# Designing a nanobody against a Bacteroidota ester cyclase

The target is an ester cyclase from unclassified Bacteroidota: MLHFWAQSGHRLPCSAGTRDKYLGAASPRHSPPRLMNAPTRTVRAFFEALNDHDADRAAQHVDPAYHGVDATRSALTVSREEARDEIRAGLTAFPDAVFTVEQCVAEPPYVSVYWTMEATHEGSFLNLPTTHRPVSVSGTGLFTVEDKQILHAVHLWSLAGLMRSAGLLPDLLDGSASPLDSTGPGE

The starting nanobody, numbered sequentially along its chain: QVQLQESGGGLVQAGGSLRLSCAASGNIDSDDPMGWYRQAPGKERELVAGIYSDGYTNYADSVKGRFTISRDNAKNTVYLQMNSLKPEDTAVYYCAVSDFGGLKTARNIAYWGQGTQVTVSS

Backbone model:
């Protein structure tokens, strides 16, 4: 039953982490209060811009004094311009990338997002051989939002998931020796 | 709850025009992205056009230059002006509202309209 709802695309709307005020998540208002959701609004606009593949628009939601941590790669980003350039590079490697926000919890000024990305591996990324395969990656971001702009973020995402979907690792949960998935191998 | 009322579909000759309307009622945020998806028989539902709270718009490549999305925030209504219609535009058109993650993937859509048929005859 629970897997059916997740598989059918029924997802909870993104909301603030305070349920007491609304008698639970099913409040008739459907939108969190604007004041409590201001950081969530900024993160929403950032992901909207990512899904439009517009690095400049995404960077408009990033504070000039931005500091970011990519915990998966142990990498730092220390300016808005670096963040924009990294976004642009990622979109070049995955030119059809689509991010889905699966869950979002906010306690201002913090917003935590669990996301998935589906894409085709078409460009250079982490010195991996370009596989031309469909890939699916999950990750989290913890964002700190000040004055409607992202000042700080910590990202953690599944490199093993990327490599497995690209055909560079076995599917440990399937246990099958079956052929690669129906999307075919890329070269 | 949010309810979406679509109108303006119908039968039109190739080269003609239609204007779709979608009025949103209920607890909608004026910042919520709104847009139009379409589904032709035997095909997946695809984004046609979207409009965001800051006025930013995007379009599917197949409709750029022919379709225009606009929004009347006072009425919570989004419009799709469809010009130079082609038989390939024949589909059911769905109004969509997102509350997070944008309009590009159907998984991010919180509310759907019932759909309105657009048929373009040659």
């Amino acid at each position: 039953m629970l897997h059916f709802w997740a598989q059918s695309g029924h997802r909870l709307p993104c909301s603030a982490g305070t349920r007491d005020k609304y008698l639970g998540a099913a409040s008739p208002r459907h939108s969190p209060p604007r004041l409590m959701n201001a950081p969530t609004r900024t993160v929403r606009a950032f992901f909207e811009a990512l899904n439009d593949h517009d690095a400049d628009r995404a960077a408009q939601h990033v504070d000039p004094a931005y500091h970011g941590v990519d915990a998966t790669r142990s990498a730092l980003t220390v300016s808005r311009e670096e963040a924009r350039d990294e976004i642009r590079a990622g979109l070049t490697a995955f030119p059809d990338a689509v991010f889905t926000v699966e869950q979002c919890v906010a306690e201002p000024p913090y917003v935590s997002v669990y996301w998935t990305m589906e894409a085709t591996h078409e460009g250079s990324f982490l010195n991996l051989p370009t596989t031309h395969r469909p890939v699916s990656v999950s990750g989290t971001g913890l964002f700190t939002v000040e004055d409607k702009q992202i000042l700080h973020a910590v990202h953690l995402w599944s490199l093993a998931g990327l490599m497995r979907s690209a055909g560079l690792l076995p599917d440990l949960l399937d246990g099958s020796a079956s052929p690669l998935d129906s999307t075919g191998p890329g070269e | 709850q949010v309810q979406l009322q679509e109108s303006g579909g119908g039968l039109v000759q190739a080269g003609g025009s239609l204007r779709l309307s979608c009025a949103a009622s209920g607890n909608i945020d004026s910042d919520d992205p709104m847009g139009w998806y379409r589904q032709a028989p035997g095909k997946e539902r695809e984004l046609v056009a979207g409009i965001y709270s800051d006025g930013y718009t995007n379009y599917a490549d197949s409709v750029k230059g022919r379709f225009t999305i606009s929004r009347d925030n006072a009425k919570n209504t989004v419009y799709l002006q469809m010009n130079s219609l082609k038989p390939e535009d024949t589909a059911v058109y769905y109004c969509a509202v997102s509350d997070f993650g944008g309009l590009k993937t159907a998984r991010n859509i919180a509310y759907w309209g019932q759909g309105t048929q657009v048929t373009v005859s040659s």

All structures and binding effects here are computed predictions, not measurements.

## Thr105Phe

Problem: Is Thr105Phe harmful or helpful to the complex?

Solution: Helpful, by prediction, and this candidate becomes the reference, the best design so far and the basis for further changes. In CDR3, threonine rests against target Val98; phenylalanine also reaches target Asn51. The larger ring plausibly covers more surface.

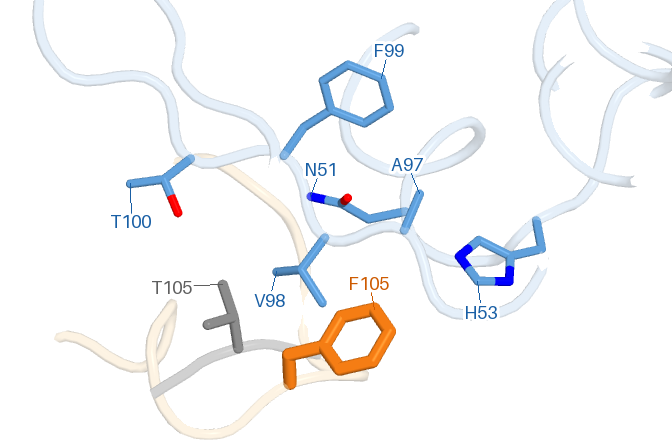
Thr105Phe near target Asn51 and Val98, with the old side chain gray, the new one orange and target residues blue. Only one of the repeated predictions is pictured each time, with dashes for its possible hydrogen bonds; the text follows the consensus of the predictions, so the two can differ.

## Tyr56Phe

Problem: Would the Tyr56Phe candidate outcompete the reference?

Solution: Plausibly not; they are predicted to be evenly matched, so the reference stays. Either ring at this CDR2 position lies against target Arg57, suggesting the hydroxyl adds little.

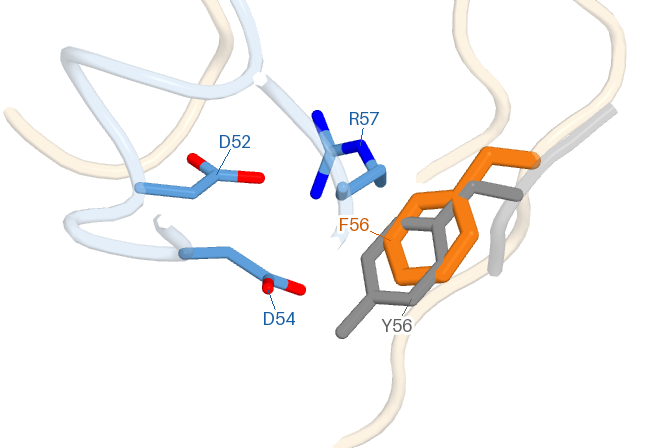
Tyr56Phe near target Asp52, Asp54 and Arg57.

## Ile28Val

Problem: Does Ile28Val undermine what the reference does well?

Solution: No, it is predicted to keep pace, but is not adopted. In CDR1, isoleucine only grazes target Arg34 and valine makes no lasting contact, so little seems at stake.

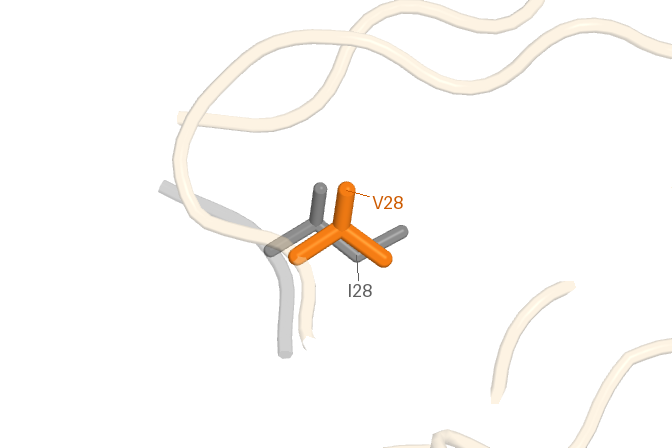
Ile28Val, with no target residue close enough to draw.

## Tyr56Ile

Problem: Does Tyr56Ile compromise recognition of the target?

Solution: No, predicted recognition is about the same, and tyrosine stays. Isoleucine still meets target Arg57, while the binder shifts and its Asn58 hydrogen-bonds to target Asp52. An aromatic ring appears optional here.

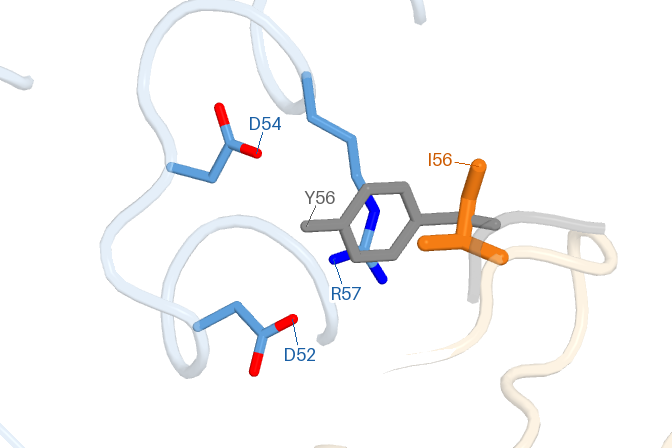
Tyr56Ile near target Asp52, Asp54 and Arg57.

## Tyr52Lys

Problem: Does Tyr52Lys favour binding or disfavour it?

Solution: Neither, the prediction suggests, so the reference stands. Both residues touch target Glu48 and Asp52 from CDR2, but lysine replaces the hydrogen bond to Asp52 with a salt bridge. It also brings positive charge near target Arg57, which may cancel the benefit, although contacts elsewhere change too.

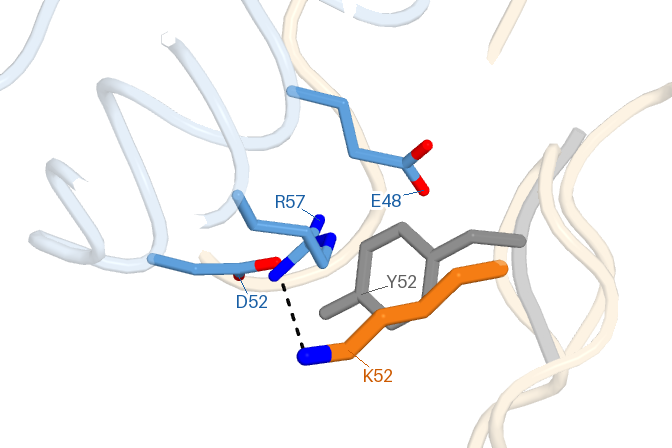
Tyr52Lys near target Glu48, Asp52 and Arg57.

## Arg107Tyr

Problem: Is Arg107Tyr harmful or helpful to the complex?

Solution: Very harmful, by prediction, and it is dropped. In CDR3, arginine leans on target Val98, whereas the tyrosine candidate cannot be placed reliably. Arginine's flexibility or charge may matter, but that contact alone does not explain the loss.

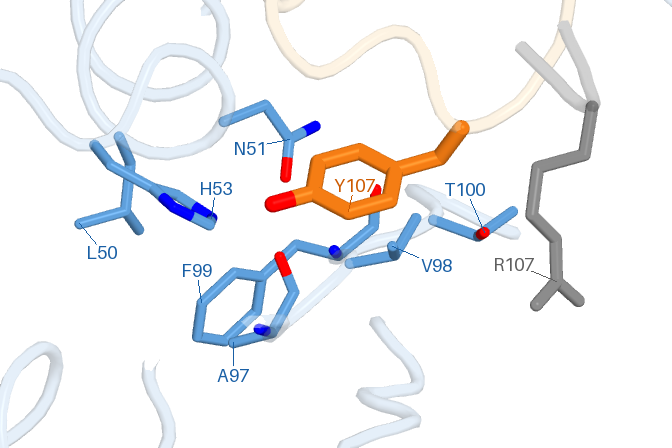
Arg107Tyr laid onto the reference pose, near target Asn51, Val98 and Phe99.

## Lys104Arg

Problem: Would the Lys104Arg candidate outcompete the reference?

Solution: Plausibly not; the models look evenly matched, and lysine remains. From CDR3, lysine skims target Asn51, Asp52 and His53. Arginine hydrogen-bonds to the backbone of the first two and presses against the last two. However, binder Tyr52 loses its hold on target Asp52, and binder Asp54 its hydrogen bond to target His61, possibly offsetting the gain.

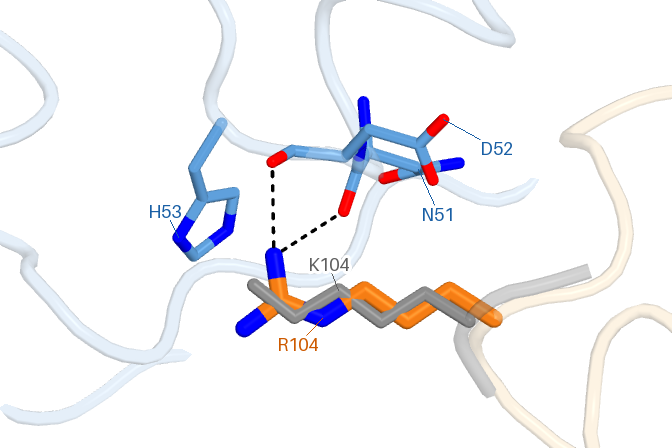
Lys104Arg near target Asn51, Asp52 and His53.

## Lys104Val

Problem: Does Lys104Val undermine the reference's strengths?

Solution: No, it is predicted to build on them and becomes the reference. Where lysine only skimmed, valine nestles against target Asp52, and the backbones of binder Leu103 and Val104 hydrogen-bond to that residue. The pose shifts: binder Pro33 meets target Glu48, while binder Asp31 loses a salt bridge to target Arg44. A compact, branched side chain may help the loop settle.

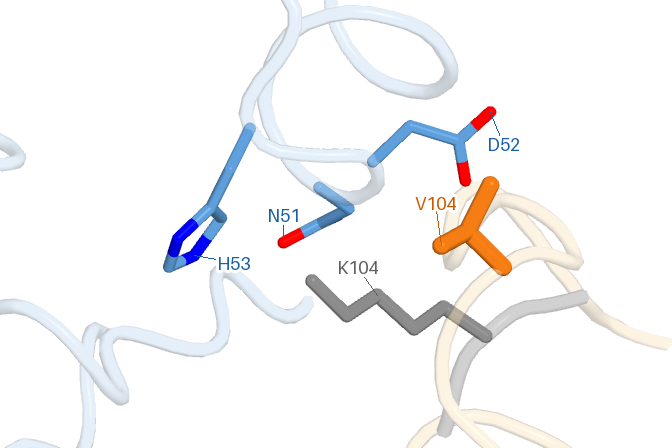
Lys104Val near target Asn51, Asp52 and His53.

## Phe100Ile

Problem: Does Phe100Ile compromise recognition of the target?

Solution: No, predicted recognition improves, and the change is carried forward. In CDR3, phenylalanine contacts target Arg44, Phe47, Val101 and Cys104, with backbone hydrogen bonds to target Glu48 and Asn51. Isoleucine keeps only the bond to Asn51, while the binder moves and its Ser53 meets target Arg44. The new pose may fit better overall, but the contacts do not clearly explain the gain.

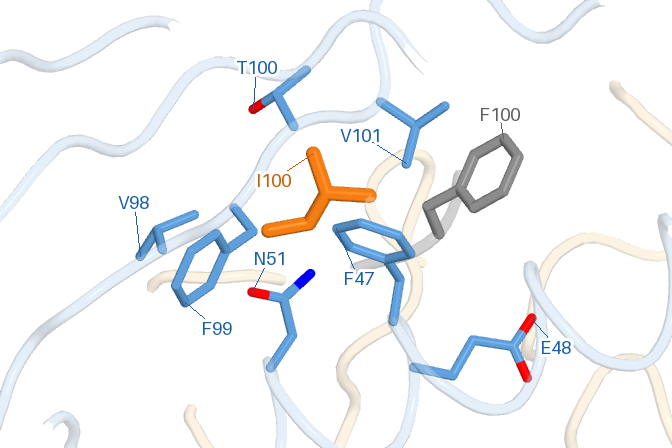
Phe100Ile near target Phe47, Glu48, Asn51 and Val101.

## Pro33Asp

Problem: Does Pro33Asp favour binding or disfavour it?

Solution: It strongly disfavours predicted binding and is discarded. This CDR1 proline sits against target Glu48, where aspartate puts like charges together. The pose shifts, and target Arg44 loses its salt bridges to binder Asp29 and Asp32 and its contact with binder Ser53. Repulsion is a likely cause, perhaps alongside lost rigidity.

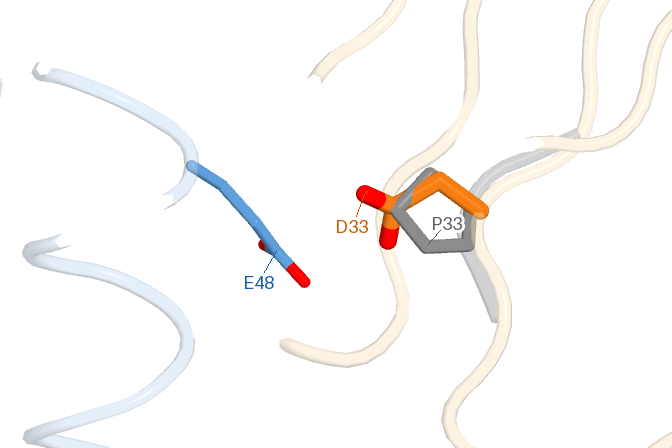
Pro33Asp near target Glu48, with the old binder laid onto the new pose.

## Asp31Glu

Problem: Is Asp31Glu harmful or helpful to the complex?

Solution: Neither; it is computed to be roughly neutral and is not kept. This CDR1 residue trades contact with target Met36 for a salt bridge to target Arg41. Surface salt bridges compete with water, which may limit the reward.

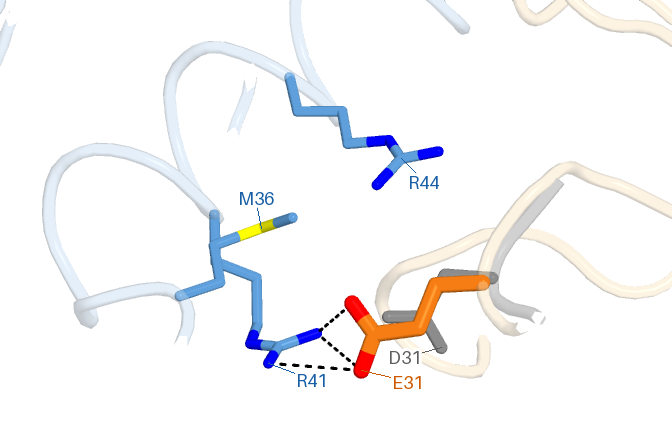
Asp31Glu near target Met36, Arg41 and Arg44.

## Ile100Asn

Problem: Would the Ile100Asn candidate outcompete the reference?

Solution: Plausibly not; predictions put them level, so isoleucine stays. Both residues hydrogen-bond to target Asn51 through their backbone, which may explain why side-chain polarity matters little.

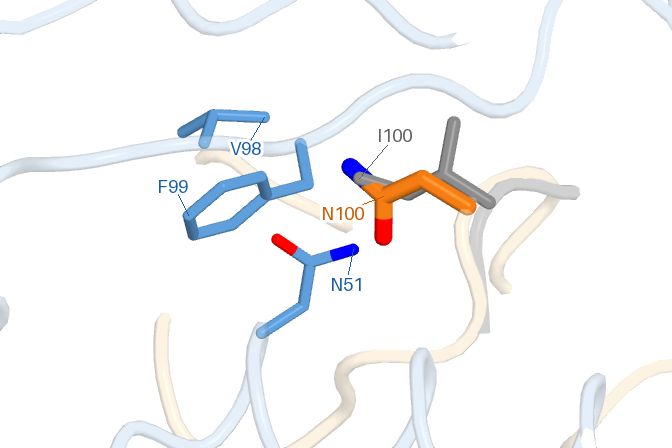
Ile100Asn near target Asn51, Val98 and Phe99, with the old binder laid onto the new pose.

## Gly102Asn

Problem: Does Gly102Asn undermine what the reference does well?

Solution: Yes, severely in the prediction, so glycine stays. This CDR3 glycine only brushes target Asn51 and Asp52, yet with asparagine no dependable binding arrangement emerges. The loop may need glycine's small size or backbone freedom.

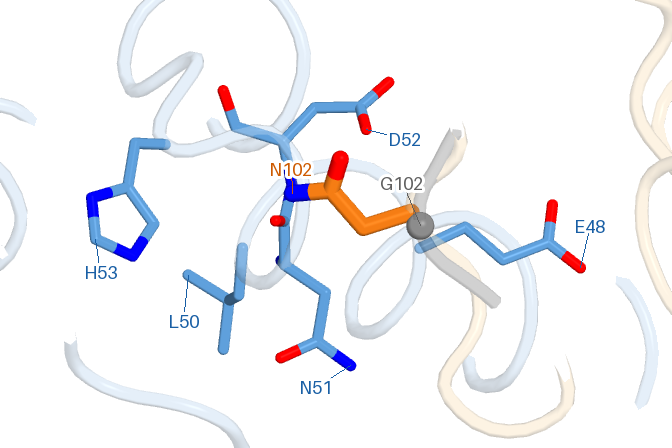
Gly102Asn laid onto the reference pose, near target Asn51 and Asp52.

## Asp54Tyr

Problem: Does Asp54Tyr compromise recognition of the target?

Solution: Yes, predicted recognition suffers greatly, and the change is dropped. In CDR2, aspartate touches target Ala45 and lies near the like-charged Glu48. Tyrosine contacts target Arg41, Thr42 and Ala45 and hydrogen-bonds to Ala38 and Thr42. But the binder shifts, parting its Tyr52 from target Arg57 and its Ser53 from target Arg44. Accommodating the ring may cost more than its contacts return.

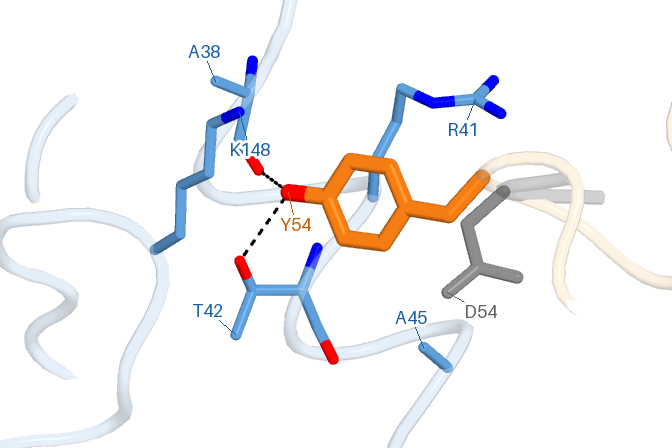
Asp54Tyr near target Ala38, Arg41, Thr42 and Ala45, with the old binder laid onto the new pose.

## Asn58Lys

Problem: Does Asn58Lys favour binding or disfavour it?

Solution: Neither, it seems from the model, and the reference holds. In CDR2, asparagine scarcely reaches target Asp52, and lysine scarcely reaches target Asp54. The added charge is probably too peripheral to matter.

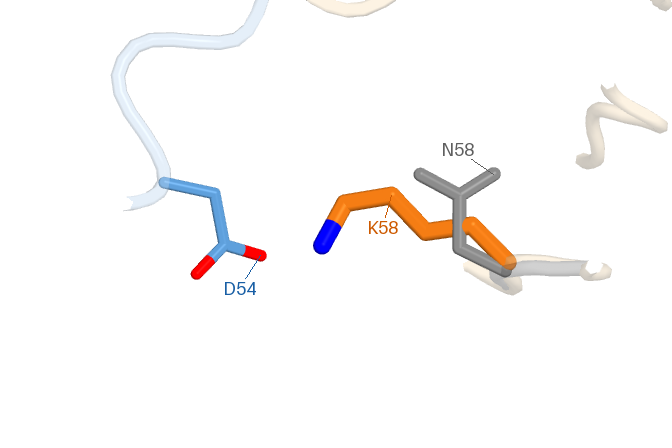
Asn58Lys near target Asp54, with the old binder laid onto the new pose.

## Tyr52Asp

Problem: Is Tyr52Asp harmful or helpful to the complex?

Solution: It is predicted to be very harmful and is not kept. Tyrosine lies against target Glu48, Asp52 and Arg57 and hydrogen-bonds to that aspartate; the candidate has no trustworthy placement. Since lysine was tolerated earlier, a short, negative side chain facing two acids is a likelier cause than the missing ring.

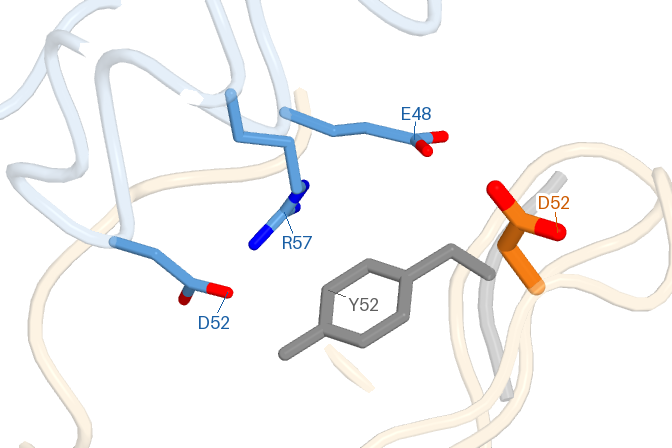
Tyr52Asp laid onto the reference pose, near target Glu48, Asp52 and Arg57.

## The design with Phe100Ile, Lys104Val and Thr105Phe

The best design carries these three CDR3 changes and is predicted to bind far better than the start, with a confidently modelled interface: QVQLQESGGGLVQAGGSLRLSCAASGNIDSDDPMGWYRQAPGKERELVAGIYSDGYTNYADSVKGRFTISRDNAKNTVYLQMNSLKPEDTAVYYCAVSDIGGLVFARNIAYWGQGTQVTVSS

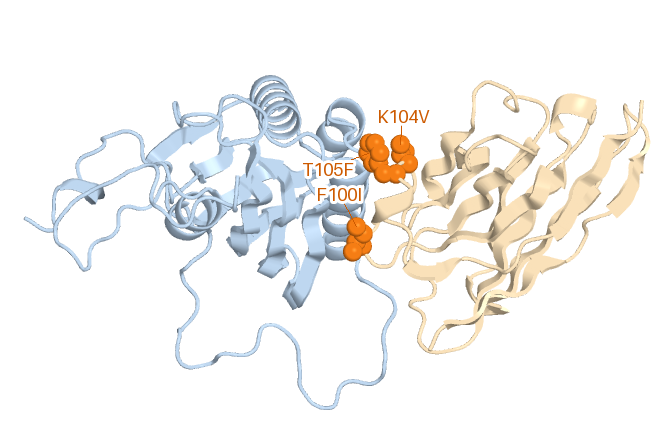
The final complex, with the target pale blue, the binder pale orange and changed side chains as orange spheres.

The predictions favour a CDR3 whose backbone hydrogen-bonds to target Asn51 and Asp52 through binder positions 100, 103 and 104. Isoleucine or asparagine suits position 100, valine suits 104, and phenylalanine suits 105, where it finishes against target Asp52 and His53.

In CDR1, they favour acidic Asp29 and Asp32 paired with target Arg44, and uncharged Pro33 against target Glu48. In CDR2, Ser53 hydrogen-bonds to target Glu48, position 52 appears to need a long hydrogen-bond donor for target Asp52, and position 56 accepts aromatic or aliphatic bulk against target Arg57.

The predictions argue against aspartate at binder positions 33 and 52, tyrosine at 54 and 107, and asparagine in place of Gly102. Overall, they favour side chains that let the loops sit well over those that merely add contacts.